# Worked Problems in Nanobody Design Against a Putative Nucleic Acid-Binding Protein

The target is a putative nucleic acid-binding protein from Bacteria; the sequence shown may be one domain of it.

Target sequence: MSKVFLDTNIFIYLIEDRGVNGRRAAELLDRMTERRDSVYTSTLTLGEVLTLPLQKEDVKLADQYERILTSPGVHLLDFDRVAARIYARVRLDKGIKAPDAMQLSIAAAAQCDLFVTNDDRLSRKIVPGIHFVSGLERVPL

Starting binder, a nanobody, with both chains numbered sequentially: QVQLQESGGGLVQAGGSLRLSCAASGSIFILGKGGWYRQAPGKQREFVAISGSRYTDPAGSVKGRFTISRDNAKNTVYLQMNSLEPEDTAVYYCNVRFLMLDYWGQGTQVTVSA

Here is the predicted structure of the unmutated complex.
Amino acid sequence: MSKVFLDTNIFIYLIEDRGVNGRRAAELLDRMTERRDSVYTSTLTLGEVLTLPLQKEDVKLADQYERILTSPGVHLLDFDRVAARIYARVRLDKGIKAPDAMQLSIAAAAQCDLFVTNDDRLSRKIVPGIHFVSGLERVPL
Amino acid sequence: QVQLQESGGGLVQAGGSLRLSCAASGSIFILGKGGWYRQAPGKQREFVAISGSRYTDPAGSVKGRFTISRDNAKNTVYLQMNSLEPEDTAVYYCNVRFLMLDYWGQGTQVTVSA
């Protein structure tokens, strides 16, 4: 059983992508189900996945994201005081932009074992409090 | 919260076919693995078939006579049962698994007469 933080793009792949990234994301979820792993993400993820549907007035898609991210199987985390302190340290690396630093710090505050992202630059970072930051292709599960 | 409702059961003669349906409520169905189990009177519940999550549709055929499929637009998992035999008589249960969560339907009776 691992605590796995899924970055914004992983949810977009799961819901909207019909290609290779969507398949890889679904296969990751299937492996996590077999392992009884836990899914973590943040309220920032919720805000990010809702932006385009709201701009396009796609109420059905917006509702789908809301329901999935607030479901009992998904730990939806806030940016709290513990995360804020970690954020300050993560931001010392100027190669990590503020939204990514928020996601990483929230994952670290929740003691997630794994952070999954499709951002190659981010997958190479070492973040205290997270065992691994991994791209979708190389998830060690 | 996911709720599952099976349908399509009933009485059929040996050699016949049935198609079971499992309609799911709730958005997490598209991310979960859908499956079928069965339980004959006095026996343990046994595995029949399982399908992967929404974006990979690897229909599993456990016994060559039964084929699982899913329609993600309808949030439904199907079990096509062909060449039915009296030994297939059981209550058939739909299952959806998502991470640490298991959801079960109430079951649908399949009765195969000789």

The structures and binding effects described here are all computed from structural models; none has been measured.

## K33→R

Problem: Position 33 of the binder lies in CDR1. The substitution K33→R exchanges one positively charged side chain for a bulkier one. Does the candidate improve on the starting design?

Solution: No, K33→R is predicted to destabilize the complex by a large margin, and the starting design stays the incumbent. There, the binder's K33 packs against the target's D30 and T33 and forms a salt bridge with the target's E34. For the arginine version the modelling settles on no reliable placement, so there are no new contacts to compare. Charge is conserved, so charge alone cannot explain the drop.

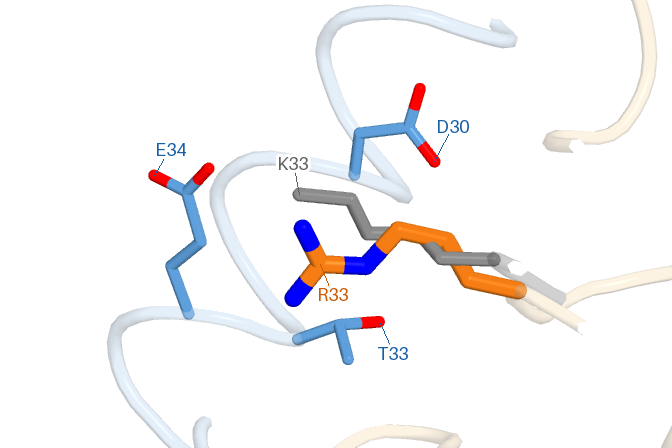
Close-up of K33→R with the target's D30, T33 and E34; the old side chain is gray, the new one orange and the target's residues blue. Each close-up shows one of several predicted models, with close polar atoms joined by dashes; the discussion ignores those that don't recur across predictions.

## I30→F

Problem: I30 is also in the binder's CDR1. Replacing it with phenylalanine keeps the position nonpolar but adds size and an aromatic ring. What happens to predicted binding?

Solution: The candidate is predicted to bind better than the incumbent and takes its place. The old I30 only grazes the target's I15 and Q64, whereas F30 packs against the target's I15 and I68. A likely reason is that the larger nonpolar side chain covers more of this greasy patch. In CDR3, the binder's L101 gains packing on the target's G73, while M100 gives up its contact with the target's M1.

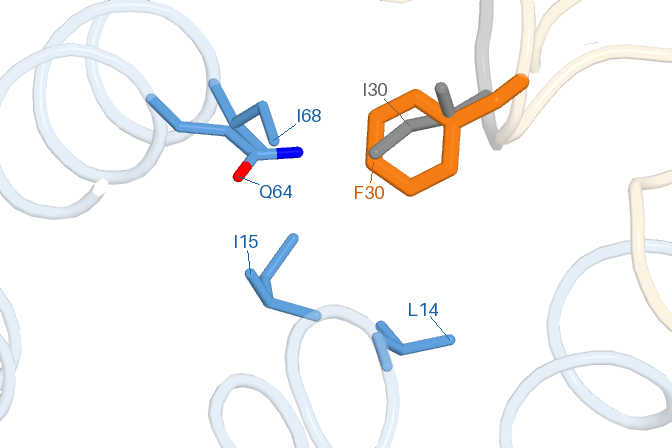
Close-up of I30→F with the target's L14, I15, Q64 and I68.

## S53→I + R54→T + M100→A

Problem: Three substitutions now arrive together. S53→I and R54→T are neighbors in CDR2, trading a small polar residue for a nonpolar one and a charged residue for a small polar one. M100→A trims a long side chain in CDR3. Is the combination an advance?

Solution: This triple candidate is expected to be a stronger binder, and all three substitutions carry forward. S53 hydrogen-bonds to the target's D30 through both backbone and side chain; I53 keeps the backbone bond and adds packing on the target's A26, L29 and D30. R54 hydrogen-bonds to the backbone of the target's L14 and I15 but sits close to the like-charged R18. T54 instead packs on the target's A26 and E27 and hydrogen-bonds to D30. A100 still touches the target's R36, as M100 did. Relief from the R54–R18 repulsion may contribute, but the trial cannot divide the gain among the three.

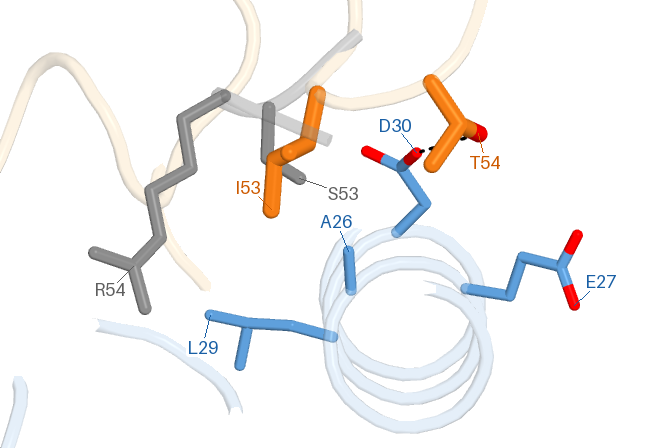
Close-up of S53→I and R54→T, with the old binder laid onto the new pose and the target's A26, E27, L29 and D30 drawn.

## L31→I + R97→L

Problem: L31→I reshapes a nonpolar side chain in CDR1, and R97→L removes a positive charge from CDR3. Can the interface absorb both?

Solution: The pair is predicted to destabilize the complex severely, so the incumbent stands. L31 packs on the target's L29 and I68; I31 keeps only L29. R97 has a salt bridge with the target's E34, despite lying near the like-charged R36, and L97 merely brushes T33 and R36. The binder's F98 and L101 also lose packing, on the target's V74 and G73. Loss of the salt bridge is a plausible cause, though neither substitution is tested alone here.

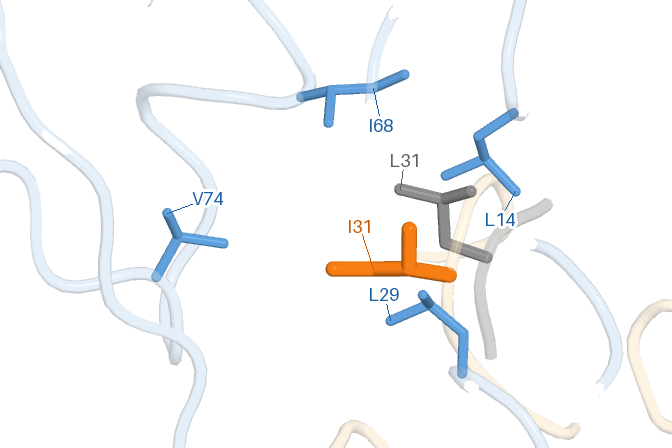
Close-up of L31→I with the target's L14, L29, I68 and V74.

## G52→D + I53→Y

Problem: In CDR2, G52→D adds a negative charge, and I53→Y puts a larger aromatic residue where isoleucine now sits. How does the double candidate compare?

Solution: It is expected to be a far weaker binder, and it is dropped. In the incumbent, G52 lies near the target's D30, and I53 packs on the target's A26, L29 and D30 while its backbone hydrogen-bonds to D30. The double substitution yields no trustworthy pose. An added acid near the target's acidic D30 could be repelled, but the bulk of Y53 may matter as much, and the two are not separated.

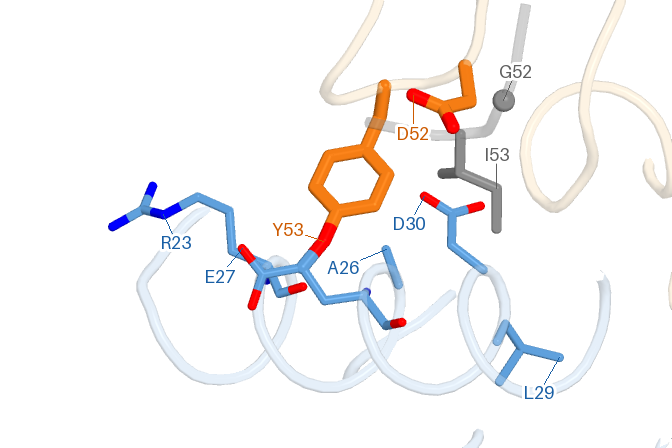
Close-up of G52→D and I53→Y with the target's R23, A26, E27, L29 and D30.

## K33→R, on the current incumbent

Problem: K33→R returns, this time on a binder that already carries F30, I53, T54 and A100. Does the altered setting change the answer?

Solution: It does: here K33→R is predicted to stabilize the complex, and R33 enters the incumbent. K33 packs on the target's D30 and T33, hydrogen-bonds to the D30 backbone and pairs with E34. R33 retains only the salt bridge with E34. Around it, the binder's Y55 gains a hydrogen bond to the target's E34 and R97 packs on T33, while S27, F30 and L31 each lose a contact. These mixed changes do not clearly account for the gain. The sounder lesson is that a substitution's effect can depend on the residues around it.

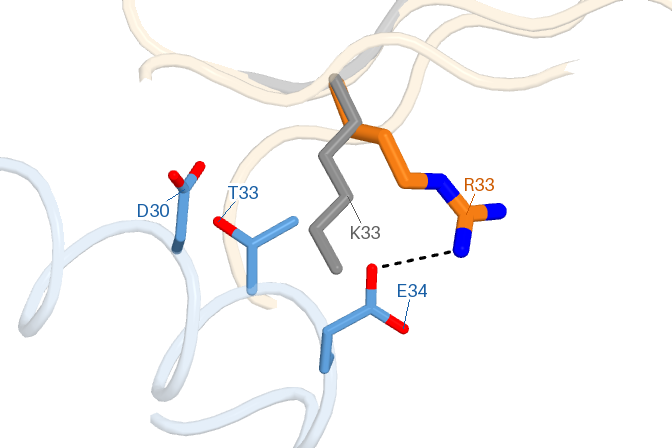
Close-up of K33→R in the later background, with the target's D30, T33 and E34.

## R33→E + R97→Q + F98→M

Problem: One candidate reverses the charge at position 33 in CDR1, neutralizes R97 in CDR3 and replaces the aromatic F98 beside it with methionine. What should be expected?

Solution: Binding is predicted to be much worse, and the incumbent is unchanged. It relies on R33 for a salt bridge with the target's E34, on R97 for packing against T33 and R36, and on F98 for packing against L29 and V74. The candidate has no dependable pose. E33 would set an acid near the target's own acid E34, a likely source of repulsion, but the shares of the other two substitutions remain unknown.

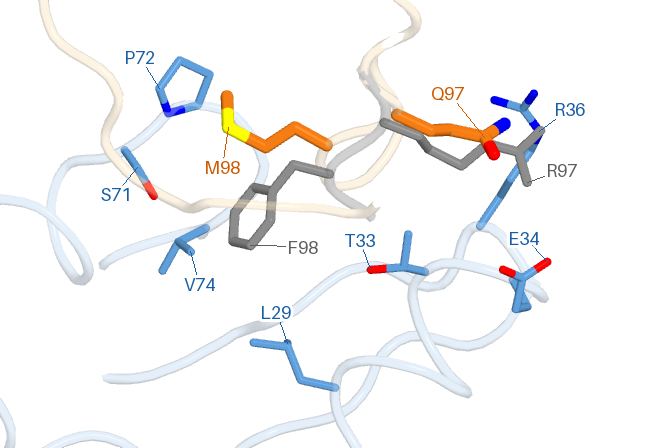
Close-up of R97→Q and F98→M, with the variant laid onto the earlier design's pose and the target's L29, T33, E34, R36, S71, P72 and V74 drawn.

## Y55→L + L101→F + Y103→W

Problem: Y55→L removes an aromatic ring and a hydroxyl from CDR2, while L101→F and Y103→W enlarge two CDR3 side chains. Does the added bulk pay?

Solution: The candidate is predicted to bind far worse, leaving the incumbent in place. F101 packs on the target's P72 and G73 just as L101 does, and W103 gains packing on P72, which Y103 scarcely reaches. At position 55, however, the tyrosine's packing on the target's D30 fades and its hydrogen bond to E34 disappears. Leucine's side chain cannot form such a bond, which may be part of the cost, though the three substitutions are not tested apart.

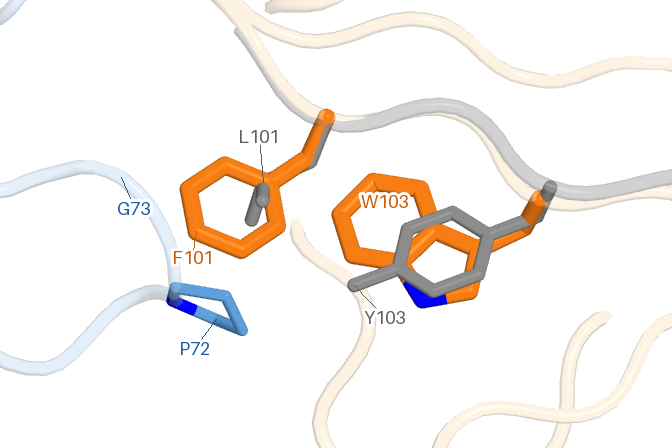
Close-up of L101→F and Y103→W with the target's P72 and G73.

## L99→I

Problem: L99 sits in CDR3. Isoleucine has the same size and the same nonpolar character, but a different shape. Does shape alone matter?

Solution: Hardly: L99→I is predicted to leave binding about the same, and the incumbent keeps L99. The leucine packs on the target's M32, V39 and G73, and its backbone hydrogen-bonds to T33. I99 keeps that backbone bond and V39, and shifts its other packing to D37 and S38. Equal size and greasiness probably explain the tolerance.

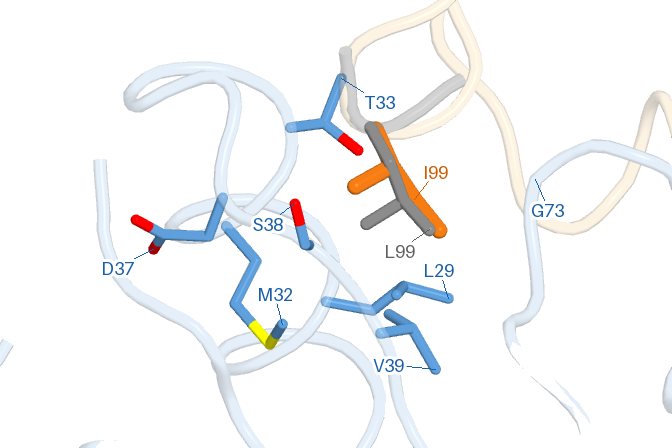
Close-up of L99→I with the target's L29, M32, T33, D37, S38, V39 and G73.

## L31→Y + Y55→H + L99→S

Problem: This candidate places an aromatic residue at 31 in CDR1, histidine at 55 in CDR2 and a small polar serine at 99 in CDR3. Is the trade favorable?

Solution: It is expected to be a much weaker binder, and none of the three is kept. Y31 does gain packing on the target's L14, I15 and I68, where L31 has no lasting contact in this incumbent. H55 loses the hydrogen bond to the target's E34 and most of the contact with D30. S99 keeps the backbone bond to T33 and adds side-chain hydrogen bonds to the backbone of D37 and V39, but loses M32 and G73. Serine's smaller, polar side chain may suit this nonpolar contact poorly; the combination leaves that unproven.

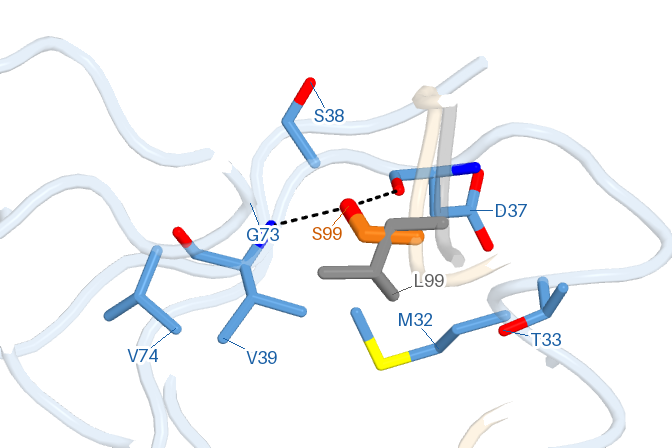
Close-up of L99→S with the target's M32, T33, D37, S38, V39, G73 and V74.

## I53→A + Y55→S

Problem: Both substitutions shrink side chains in CDR2. How much does the interface depend on their size?

Solution: A great deal, it seems: the pair is predicted to destabilize the complex strongly, and the incumbent remains. I53 packs on the target's A26, L29 and D30 and has a backbone hydrogen bond to D30; A53 keeps only A26. S55 loses the bond to the target's E34 and nearly all contact with D30. New contacts from F30, L31 and R33 evidently do not compensate. Lost side-chain bulk is the likely problem, shared in unknown proportion.

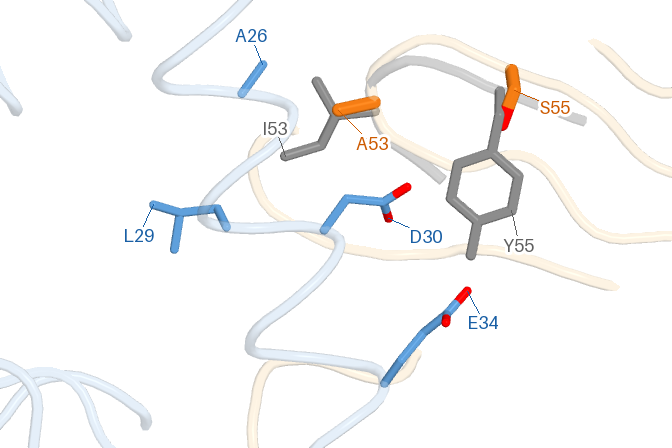
Close-up of I53→A and Y55→S with the target's A26, L29, D30 and E34.

## R97→E + A100→D + Y103→I

Problem: Two CDR3 substitutions introduce negative charge, R97→E and A100→D, and Y103→I removes an aromatic ring. The target's R36 is close to R97. Does the charge swap help?

Solution: Far from it; the candidate is predicted to bind much worse and is set aside. Yet E97 does form a salt bridge with the target's R36, replacing a like-charge approach, and D100 hydrogen-bonds to S38 and, backbone to backbone, to D37. Y103 barely meets P72, and I103 has no lasting contact. The contacts do not explain the outcome, which shows that a new salt bridge is no guarantee.

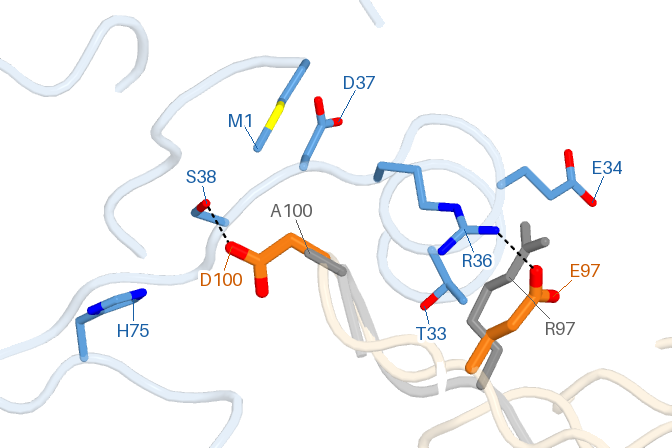
Close-up of R97→E and A100→D with the target's M1, T33, E34, R36, D37, S38 and H75.

## I28→M

Problem: I28, in CDR1, becomes methionine, which is longer and more flexible but still nonpolar. Is there any benefit?

Solution: Predicted binding is essentially unchanged, so I28 stays. The isoleucine has no lasting contact with the target in this incumbent, and M28 only skims R67, S71 and P72. So little contact on either side fits a neutral result.

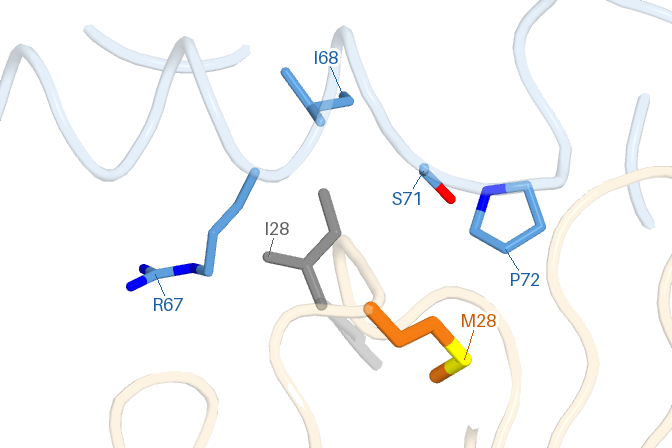
Close-up of I28→M with the target's R67, I68, S71 and P72.

## G32→A + D102→E

Problem: G32→A adds a methyl group in CDR1, and D102→E lengthens an acidic side chain in CDR3. Can such small steps shift the balance?

Solution: Yes, the pair is predicted to stabilize the complex, and A32 and E102 join the incumbent. Neither G32 nor A32 has a lasting contact with the target, and E102 preserves D102's salt bridge with the target's R36. The visible gains lie elsewhere in CDR1: S27 packs on the target's R67, F30 on I15 and L31 on L29. Why they appear, and which substitution matters more, is not resolved.

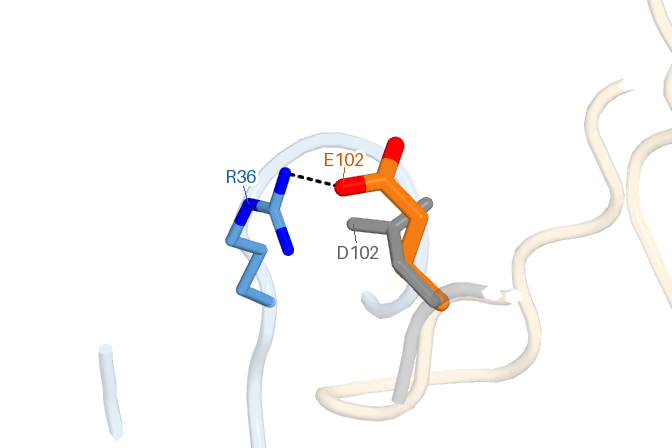
Close-up of D102→E with the target's R36.

## L99→D

Problem: Position 99 in CDR3 is tested again, now with a negatively charged side chain. Can it replace leucine?

Solution: L99→D is expected to make a far weaker binder, and L99 is retained. The backbone bond to the target's T33 survives, and D99 gains a side-chain hydrogen bond to the V39 backbone. It keeps packing on V39 but gives up L29, M32 and G73 for D37 and S38. A charged group is probably costly in this largely nonpolar setting, and the target's acidic D37 nearby is unlikely to help.

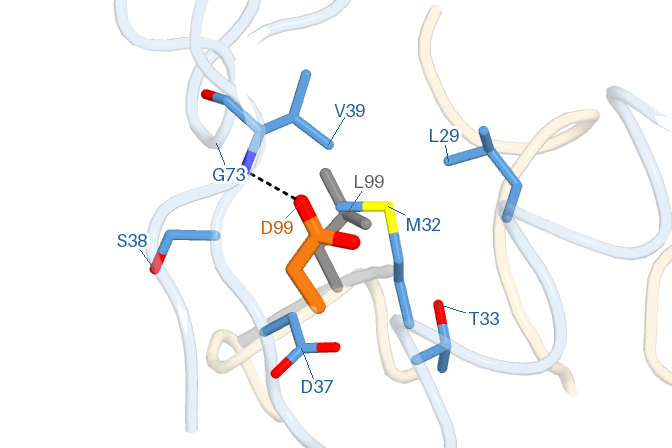
Close-up of L99→D with the target's L29, M32, T33, D37, S38, V39 and G73.

## F30→L + T54→I + L99→M

Problem: Each replacement is nonpolar: F30→L in CDR1, T54→I in CDR2 and L99→M in CDR3. Is more greasiness enough?

Solution: No; the candidate is predicted to bind far worse, and the incumbent holds. L30 packs on the target's Q64 rather than on I15 and I68. I54 keeps A26 but loses E27 and both the backbone and side-chain hydrogen bonds to D30. M99 largely maintains its contacts, swapping G73 for D37. Elsewhere, Y55 loses its bond to the target's E34 and E102 its salt bridge with R36. Isoleucine's inability to replace threonine's side-chain hydrogen bond may contribute, but the blame cannot be assigned.

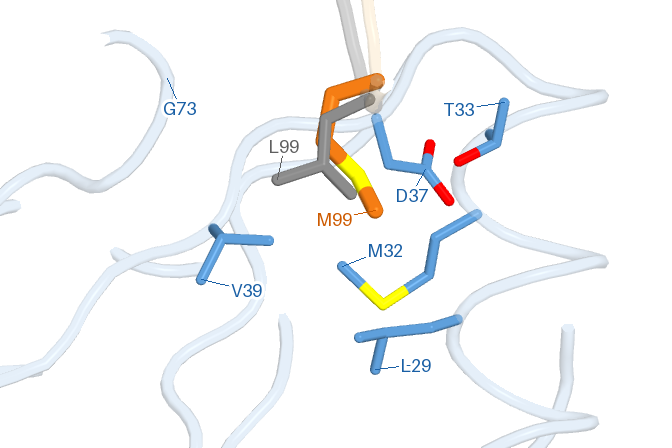
Close-up of L99→M with the target's L29, M32, T33, D37, V39 and G73.

## L31→D

Problem: L31 in CDR1 becomes aspartate, with the target's positively charged R67 in the neighborhood. Is an opposite charge worth more than a nonpolar side chain?

Solution: Not here: L31→D is predicted to destabilize the complex greatly, and the incumbent is untouched. D31 gains a salt bridge with the target's R67 and a hydrogen bond to Q64, and still packs on I68, but L31's contact with L29 is gone and the binder's pose shifts. The charge probably fits badly where leucine met nonpolar residues.

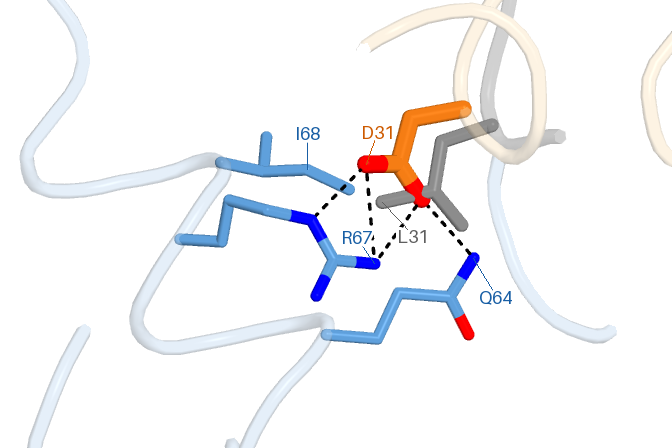
Close-up of L31→D, with the old binder laid onto the new pose and the target's Q64, R67 and I68 drawn.

## The final design

The last incumbent is the best design overall. It carries I30→F, G32→A, K33→R, S53→I, R54→T, M100→A and D102→E, and is predicted to bind far better than the starting nanobody.

Final binder sequence: QVQLQESGGGLVQAGGSLRLSCAASGSIFFLARGGWYRQAPGKQREFVAISGITYTDPAGSVKGRFTISRDNAKNTVYLQMNSLEPEDTAVYYCNVRFLALEYWGQGTQVTVSA

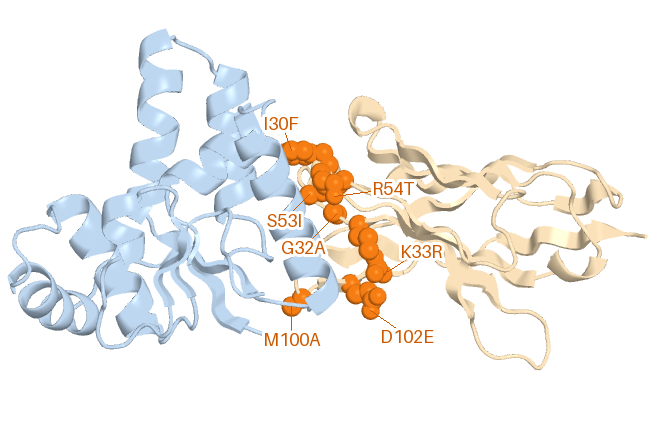
The whole final complex, with the target pale blue, the binder pale orange and the side chains that differ from the start shown as orange spheres.

## What this target wants from a binder

In CDR1, the predictions favor nonpolar side chains at 30 and 31, facing the target's I15, L29 and I68. Phenylalanine at 30 improves on isoleucine, and aspartate at 31 is strongly disfavored even though it finds a salt bridge. Position 33 favors a positive charge opposite the target's E34, but whether arginine beats lysine depends on the rest of the binder. Position 28 accepts isoleucine or methionine equally.

In CDR2, the favored set is isoleucine at 53, threonine at 54 and tyrosine at 55, which together engage the target's A26, E27, D30 and E34. Every replacement tried at 55 loses the hydrogen bond to E34 in a much weaker candidate, but always alongside other substitutions, so tyrosine's value is likely rather than proven.

In CDR3, position 99 favors a medium-sized nonpolar side chain: leucine and isoleucine are nearly equal, and aspartate is strongly disfavored. An acid at 102 meets the target's R36. R97 is best left alone for now, since each candidate that changes it fares much worse, though never by that change alone.

The predictions advise against placing acids in the nonpolar contacts at 31 and 99, and against counting a new salt bridge or extra bulk as a gain in itself. They also favor retesting a rejected substitution once its surroundings have changed.